# Exploring a nanobody interface with ribosomal protein uL22

The target is the bacterial large ribosomal subunit protein uL22, and the site poses a mixed chemical problem. Its helices place hydrophobic side chains among acidic, basic and polar ones, while an adjoining loop exposes backbone groups. A binder has to cover the nonpolar patches without stranding the polar groups beside them.

Target sequence: MEFTAKQNNIRVSPQKLRLLVDLVRGKNVQKAIDEMHFSTKKLSKTVEKLLKSAVNNASQSRGVNLDNLYVKRAFVGKGPTMKRFMTRARGGASNILKRSSHITVILDEKQ

Starting nanobody (VHH), 112 residues: EVQLVESGGGLVQAGGSLRLSCVASGIISDSNALAWYRQPPGNERDWVATIWRRLKFYADSVKGRFTVSRDNAKNTLYLQMNSLEPEDTATYYCWDDSRKIWGQGTLVTVSS

The predicted pose of the binder on its target:
């Protein structure tokens, strides 16, 4: 019995987001949420919110022991990359790449 | 053997408020997932809210109107129900997910 949550179009590169996702993969979900909650990183709040959303989906089911939920799968997909035009102080212009990501977490109950 | 006893139900006008209590005869802790369910007349028992550790979860139909809370020192689970609507009419049950036990239920009737 798996519980999934997804968030699309997170304004961060997939590489940066994968670093956080790797920290939560395989962990008990309560422990993962606590680690993200007490982290000072802004991106951790995004991961915390997603984990809470997956637990919310599980909490609607009677008989699911929330203390036994763990992060079975967690992965990051590449979202759209946008070019931004920025004027430099010397009158020139340059392009800046704005990357985005999609994140999916899948919880399951341990036996 | 631990038992759960709900109280606080009754008749209330639409737009009104009630506070339900569920007293456990044994010790509850933050790791106990505790929940409120409701059974409208002639329907199945529906999930309303869950409190687990420091987290609270709500069904979409009650979000913003209901608040679940607990007082571990009193072994009591609460449900504060505001802005009640006739569709909130149901028997409300508390559920201890760790012990897999139900309370007896308390009837809430919301009249227009």
């Amino acid at each position: 019995m798996e519980f999934t949550a997804k968030q699309n179009n997170i304004r961060v590169s997939p590489q940066k987001l994968r670093l956080l996702v790797d920290l939560v993969r395989g962990k008990n979900v309560q422990k993962a949420i606590d680690e993200m909650h007490f982290s000072t990183k802004k991106l951790s709040k995004t991961v915390e919110k997603l984990l809470k959303s997956a637990v919310n989906n599980a909490s609607q089911s009677r008989g699911v022991n929330l203390d036994n939920l763990y992060v079975k799968r967690a992965f990051v997909g590449k979202g759209p990359t946008m070019k931004r035009f920025m004027t430099r102080a010397r009158g020139g212009a340059s392009n800046i790449l704005k990357r985005s990501s999609h994140i999916t977490v899948i919880l399951d109950e341990k036996q | 053997e631990v038992q759960l006893v709900e109280s606080g139900g009754g008749l209330v006008q639409a737009g009104g408020s009630l506070r339900l209590s569920c007293v456990a005869s044994g010790i509850i802790s933050d790791s106990n997932a505790l929940a409120w369910y409701r059974q409208p007349p002639g329907n199945e028992r529906d999930w309303v809210a869950t409190i687990w550790r420091r987290l609270k979860f709500y069904a979409d139909s009650v979000k913003g109107r209901f608040t679940v809370s607990r007082d571990n020192a009193k072994n009591t689970l609460y449900l504060q129900m505001n802005s009640l609507e006739p569709e909130d009419t149901a028997t409300y049950y508390c559920w201890d997910d760790s012990r897999k036990i139900w309370g007896q239920g308390t009837l809430v009737t919301v009249s227009s």

All structures and binding effects here are predictions from evaluating computer-built interfaces, not measurements. Numbering is sequential along each chain and follows no antibody scheme.

In the starting model, the binder's CDR2 lies across the target's helices, while its framework residues Y37 and W102 and CDR3 residue W95 meet target loop residue R62. This design serves as the current lead. A script chooses the mutations, all in the binder.

## Design 1: R to G at position 53

In CDR2, R53 rests against target Q30 and forms a salt bridge with target D67. Under this mutation, interaction with the target is predicted to be strongly disfavored. No reliable pose emerges, and the lead stands. Glycine removes the side chain and loosens the backbone, either of which could unsettle the loop.

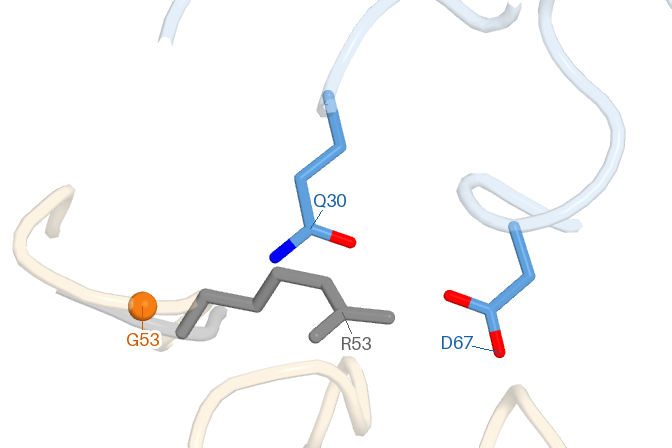
R to G at position 53 beside target Q30 and D67, with the old side chain gray, the new residue orange and target residues blue. The close-ups each come from a single predicted structure, whose polar contacts are dashed; the text goes by what most predictions agree on, which may be fewer bonds.

## Design 2: S to D at position 31, W to F at 52, R to D at 54, F to I at 57

Binder S31 grazes target D67. W52 contacts the target's Q30, V55, L66 and D67, hydrogen bonding to the last. R54 pairs with target D34 and touches H37, while F57 covers target V55, N56 and S59.

Upon these mutations, the modelled complex forms far less readily. It has no dependable pose, and the lead stays. New acids near target acids and smaller hydrophobic side chains are both plausible causes.

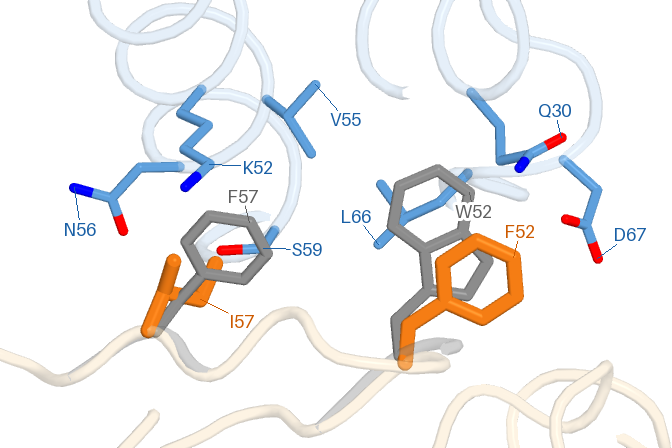
W to F at 52 and F to I at 57, overlaid on the earlier pose near target Q30, V55, N56 and D67.

## Design 3: R to Y at position 54, F to H at 57

These mutations replace the salt-bridge partner of target D34 and the ring over target V55, N56 and S59. Predicted binding suffers badly. The binder cannot be placed with confidence, so neither is kept. Histidine may be too polar for that helix face, but its effect is not separable from the tyrosine's.

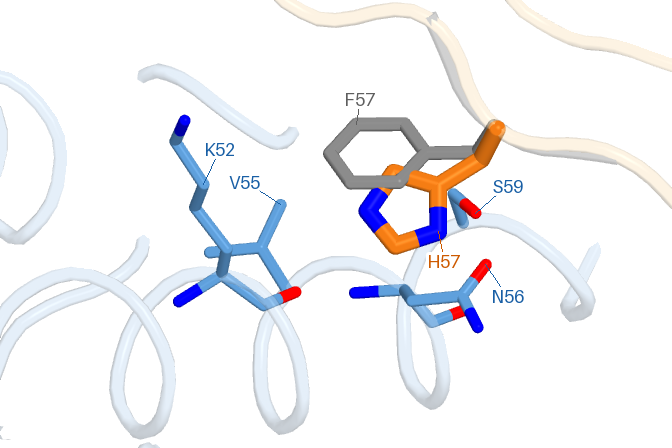
F to H at 57, overlaid on the earlier pose near target K52, V55, N56 and S59.

## Design 4: D to N at position 97

D97, in CDR3, only skims the target loop from G63 to L66. The mutation is computed to be favorable for binding, and this design becomes the lead.

N97 lies against target G63 and hydrogen bonds to the backbone of G63 and V64. The likely reason is that an amide can donate hydrogen bonds to backbone carbonyls, which a similarly sized carboxylate cannot.

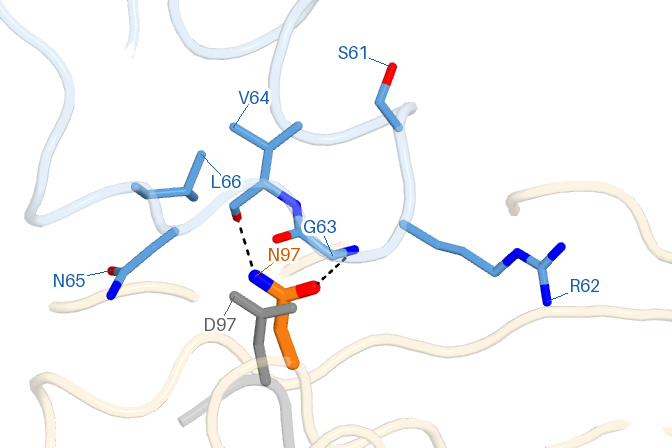
D to N at 97 beside target G63, V64, N65 and L66.

## Design 5: N to R at position 32, W to F at 52

N32, in CDR1, has no steady target contact, while W52 spans target Q30, V55, L66 and D67. In this binder, the pair boosts predicted binding, and both are carried forward.

R32 only brushes target D67. F52 keeps Q30, L66 and D67 but gives up V55 and the hydrogen bond, and R53 loses its salt bridge. Meanwhile, binder S98 bonds to target D67, K100 to the backbone of R62, and N97 to that of L66 in place of G63. The gain may come from this resettling of CDR3, though neither mutation can be credited alone.

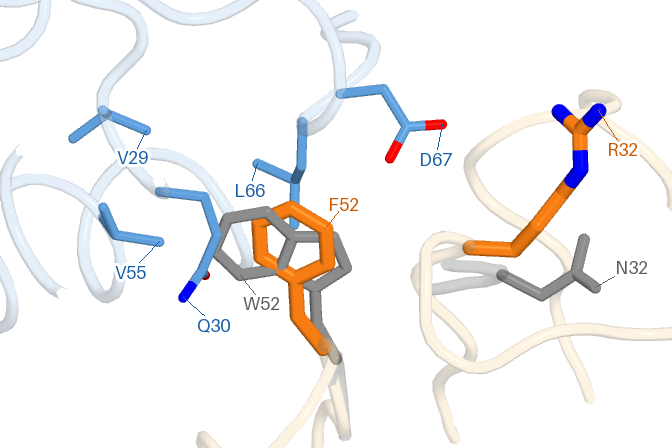
W to F at 52 and N to R at 32 near target Q30, V55, L66 and D67.

## Design 6: R to K at position 54

R54 forms a salt bridge with target D34. What this mutation does to predicted binding is essentially nothing, and the lead keeps arginine. K54 makes no lasting target contact, which suggests that the bridge contributes little, as is common for exposed ion pairs.

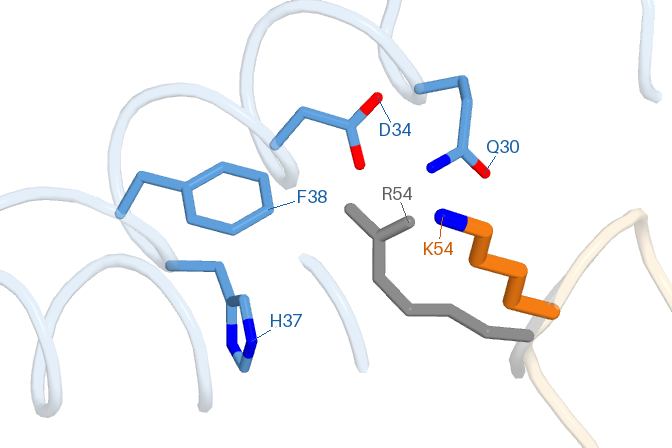
R to K at 54 near target D34 and H37.

## Design 7: L to F at position 55

L55, in CDR2, sits against target I33 and K52. With phenylalanine here, the interaction is predicted to be disfavored, so leucine stays. F55 touches the same residues, and the contacts do not explain the decline.

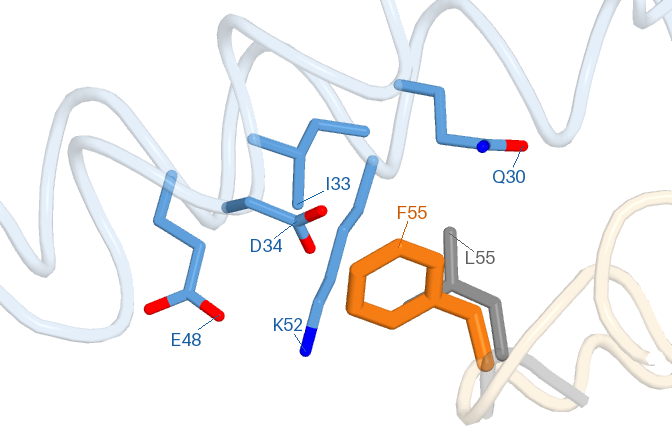
L to F at 55 beside target I33 and K52.

## Design 8: L to R at position 55

The starting point is again leucine against target I33 and K52. Upon this mutation, the computed complex forms much less readily. No credible pose remains, and the lead holds. Arginine probably fits poorly because it brings positive charge to a hydrophobic side chain and a lysine.

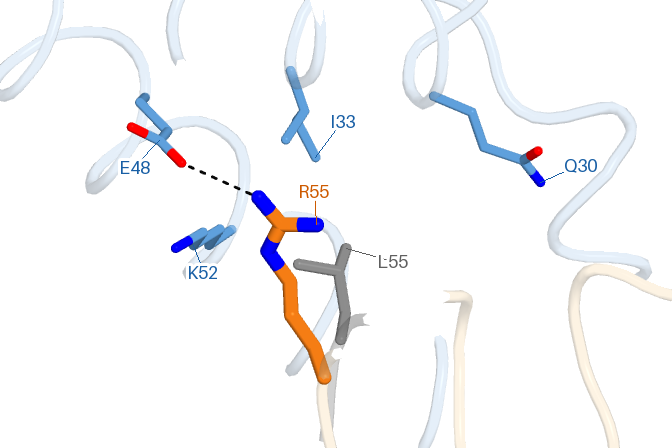
L to R at 55 near target I33, E48 and K52.

## Design 9: N to D at position 97

N97 hydrogen bonds to the backbone of target V64 and L66. Expected binding suffers severely, with no trustworthy pose, and asparagine is retained. This agrees with design 4: a carboxylate probably makes a poor partner for the loop's carbonyls.

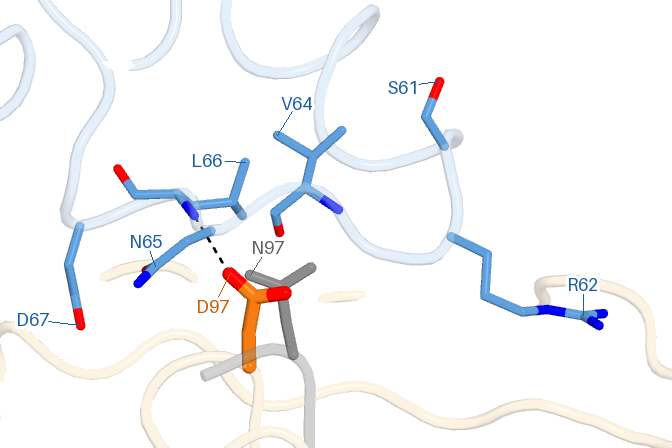
N to D at 97 near target V64, N65, L66 and D67.

## Design 10: R to S at position 32, L to Y at 55, N to K at 97, S to K at 98

R32 grazes target D67, L55 meets target I33 and K52, N97 bonds to the loop backbone, and S98 bonds to D67. Together the mutations are predicted to be neutral for binding, and the lead is unchanged.

S32 now bonds to D67, while K98 has no steady partner. Y55 keeps leucine's contacts and adds a hydrogen bond to target D34. K97 reaches the backbone of target S61, and binder K100 loses its bond to R62. Gains and losses appear to cancel.

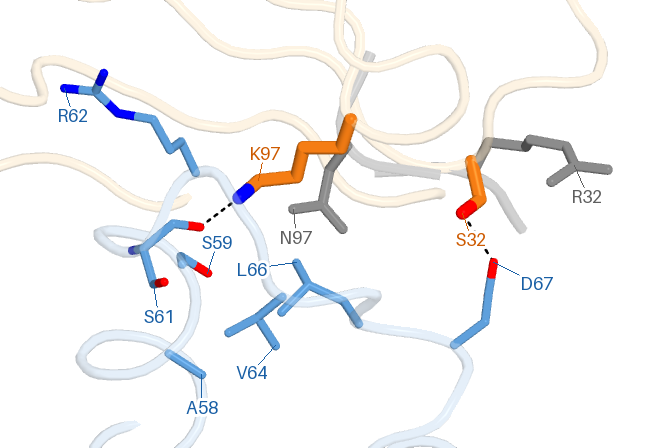
N to K at 97 and R to S at 32 near target S61, V64, L66 and D67.

## Design 11: F to W at position 52, N to F at 97

F52 touches target Q30, L66 and D67, and N97 bonds to the backbone of target V64 and L66. In this binder, the pair reduces predicted binding and is not kept.

W52 regains V55 and its bond to D67, and R53 recovers its salt bridge. F97 leans on target R62, but its side chain cannot hydrogen bond, and binder S98 and K100 lose their bonds too. The eroded CDR3 network may outweigh the CDR2 gains.

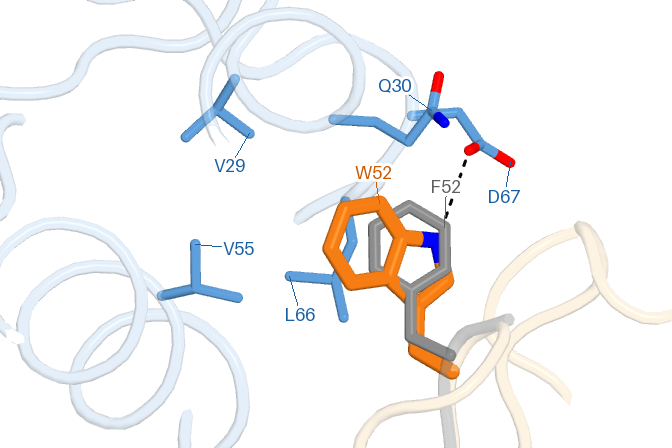
F to W at 52 near target Q30, V55, L66 and D67.

## Design 12: F to R at position 57

In the lead, F57 covers target K52, V55 and N56. The computed effect on binding is a sharp reduction. No pose is convincing, and phenylalanine stays. Its ring probably shields V55 and the hydrocarbon stem of K52, where arginine would introduce a like charge.

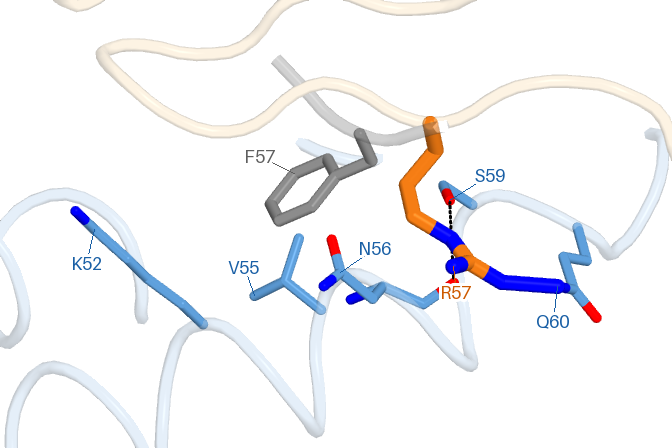
F to R at 57 near target K52, V55 and N56.

## Design 13: R to F at position 53

R53 now contacts only target Q30. Under this mutation, the interaction is predicted to be favored, giving a new lead.

F53 also rests on Q30, and binder R32 gains a hydrogen bond to that residue. Binder F52 trades Q30 and D67 for the hydrophobic target residues V29 and V55. Taken with the glycine result, this suggests that position 53 needs bulk more than charge.

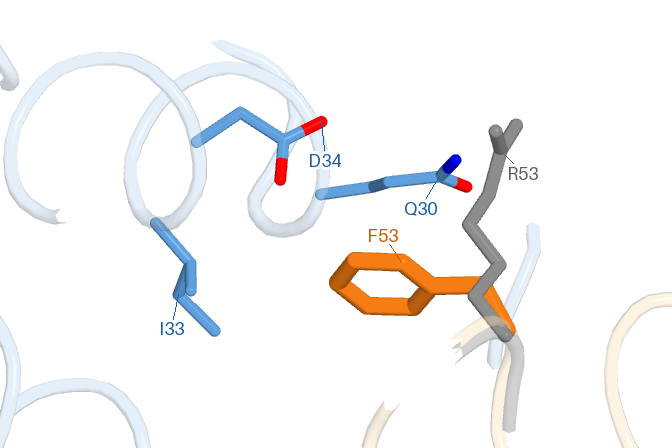
R to F at 53 near target Q30, I33 and D34.

## Design 14: F to R at position 53, R to M at 54, S to Q at 98, K to I at 100

F53 lies on target Q30, and R54 meets target D34 and H37, close to the like-charged K52. S98 bonds to target D67, while K100 bonds to the backbone of target R62 and V64 and touches N65. Upon these mutations, the modelled complex forms far less readily, and the lead stands.

The pose shifts. R53 bonds to Q30 and pairs with D67, M54 has no steady contact, Q98 bonds to the V64 backbone, and I100 leans on R62. Losing lysine's backbone bonds and the ring at 53 may both contribute.

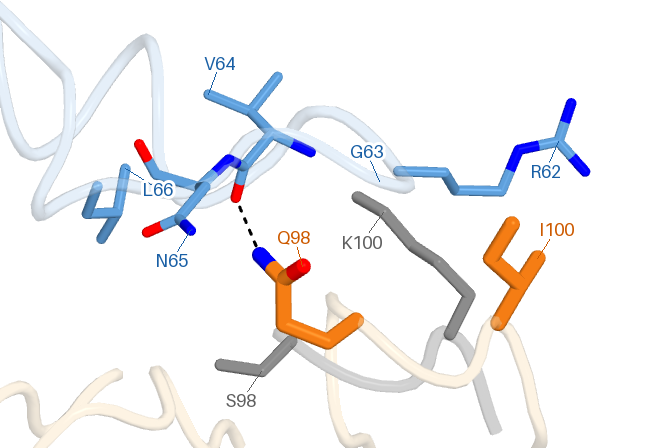
K to I at 100 and S to Q at 98 near target R62 through L66, with the old binder overlaid on the new pose.

## Design 15: R to F at position 32, F to K at 52, F to L at 53, L to E at 55

R32 bonds to target Q30 and touches D67, F52 covers target V29, V55 and L66, F53 meets Q30, and L55 meets target I33 and K52. Predicted binding suffers greatly. No reliable pose is found, and nothing is kept. Charges at 52 and 55 would face hydrophobic surface, a likely but unisolated cause.

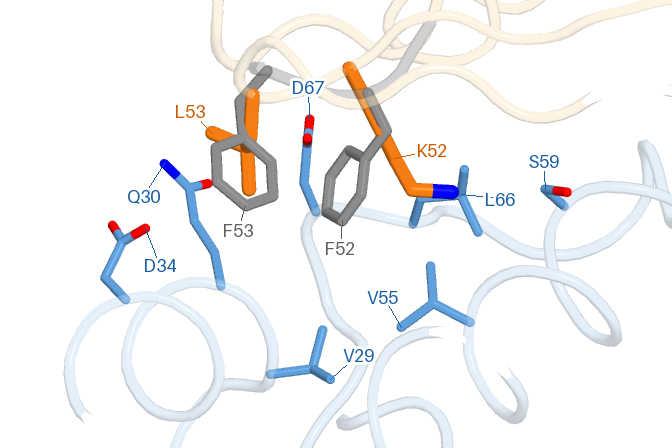
F to K at 52 and F to L at 53, overlaid on the earlier pose near target V29, Q30, V55 and L66.

## Design 16: D to S at position 30, A to Q at 33, F to W at 52, L to F at 55

In CDR1, D30 has no steady contact and A33 touches target L66. F52 covers target V29, V55 and L66, and L55 sits against target I33 and K52. The combination is computed to be favorable for binding and becomes the lead.

Binder Q33 keeps the L66 contact and adds hydrogen bonds to the backbone of V64 and L66. N97 trades its L66 bond for G63, which K100 also reaches. W52 spans Q30, V55, L66 and D67, bonding to D67. F55 keeps leucine's partners, and S30 stays clear of the target. Glutamine is a plausible contributor, since F55 alone lowers predicted binding in design 7, but no design isolates it.

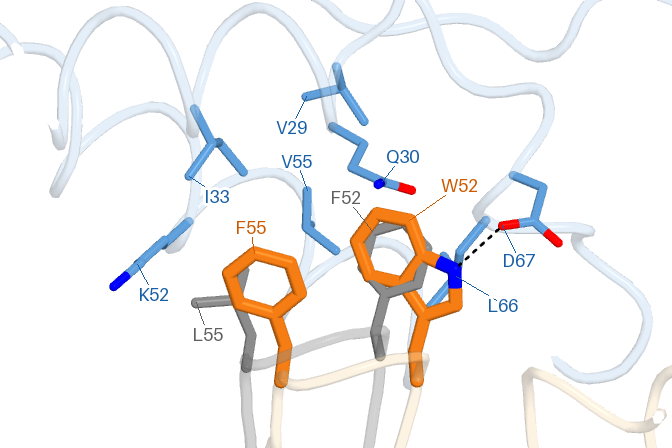
F to W at 52 and L to F at 55 near target Q30, I33, K52, V55 and D67.

## Design 17: Q to F at position 33, F to H at 57

Binder Q33 bonds to the backbone of target V64 and L66, and F57 covers target K52, V55 and N56. In this binder, the pair greatly reduces expected binding. The pose is unresolved, and the lead stays. Removing the amide and making the ring at 57 more polar could each be responsible.

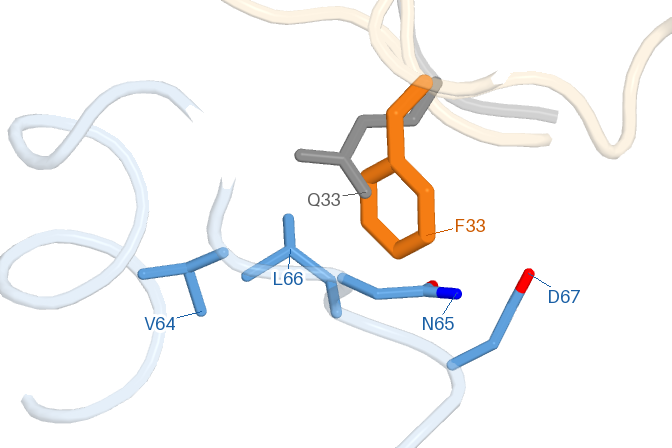
Q to F at 33, overlaid on the earlier pose near target V64, N65, L66 and D67.

## Design 18: Q to L at position 33, F to I at 57

These mutations replace the same backbone-bonding amide and helix-covering ring with aliphatic side chains. Relative to the lead, predicted binding falls steeply. There is no dependable pose, and neither is kept. Leucine offers no side-chain hydrogen bonds and isoleucine no flat face, but their effects cannot be separated.

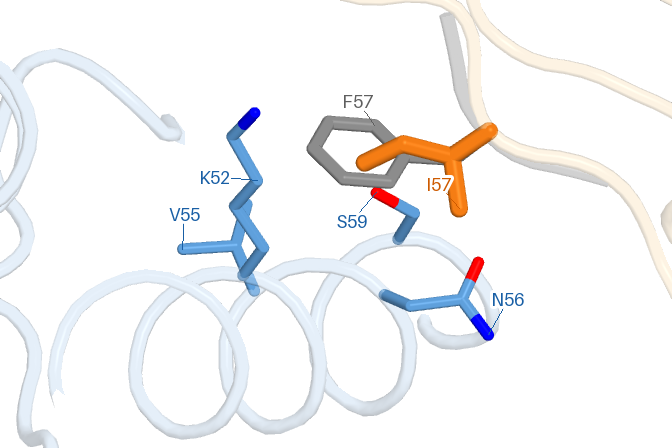
F to I at 57, overlaid on the earlier pose near target K52, V55, N56 and S59.

## The final design

Design 16 is the overall best, with a confidently modelled interface and far better predicted binding than the start. It carries D to S at position 30, N to R at 32, A to Q at 33, R to F at 53, L to F at 55 and D to N at 97.

Final sequence: EVQLVESGGGLVQAGGSLRLSCVASGIISSSRQLAWYRQPPGNERDWVATIWFRFKFYADSVKGRFTVSRDNAKNTLYLQMNSLEPEDTATYYCWDNSRKIWGQGTLVTVSS

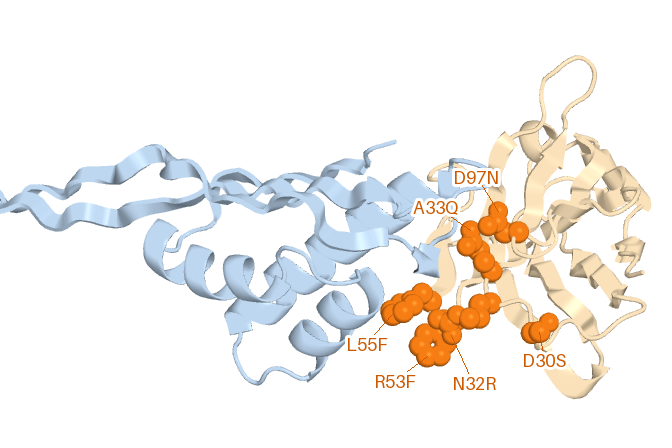
The final complex, with the target pale blue, the binder pale orange and side chains that differ from the start as orange spheres.

## What this target wants from a binder

Against the helices, the predictions favor aromatic CDR2 side chains: W or F at 52 by target L66, F at 53 on Q30, and F at 57 over K52, V55 and N56. Every design replacing F57 fares far worse, though only arginine is tested alone. Position 55 suits an uncharged, largely hydrophobic residue against target I33, with no evidence that F beats L.

Along the target loop from G63 to L66, they favor hydrogen-bond donors. N97 has the clearest support, joined by Q33 and K100. Binder Y37, W95 and W102 contact target R62, and W47 meets S59 and Q60, though these positions are never varied. Binder R32 ends up bonding to target Q30 and pairing with D67, while the salt bridge from R54 appears dispensable.

The predictions argue against glycine at 53, arginine at 55 or 57, and aspartate at 97. Overall, they favor nonpolar cover for the helices and polar donors for the loop backbone.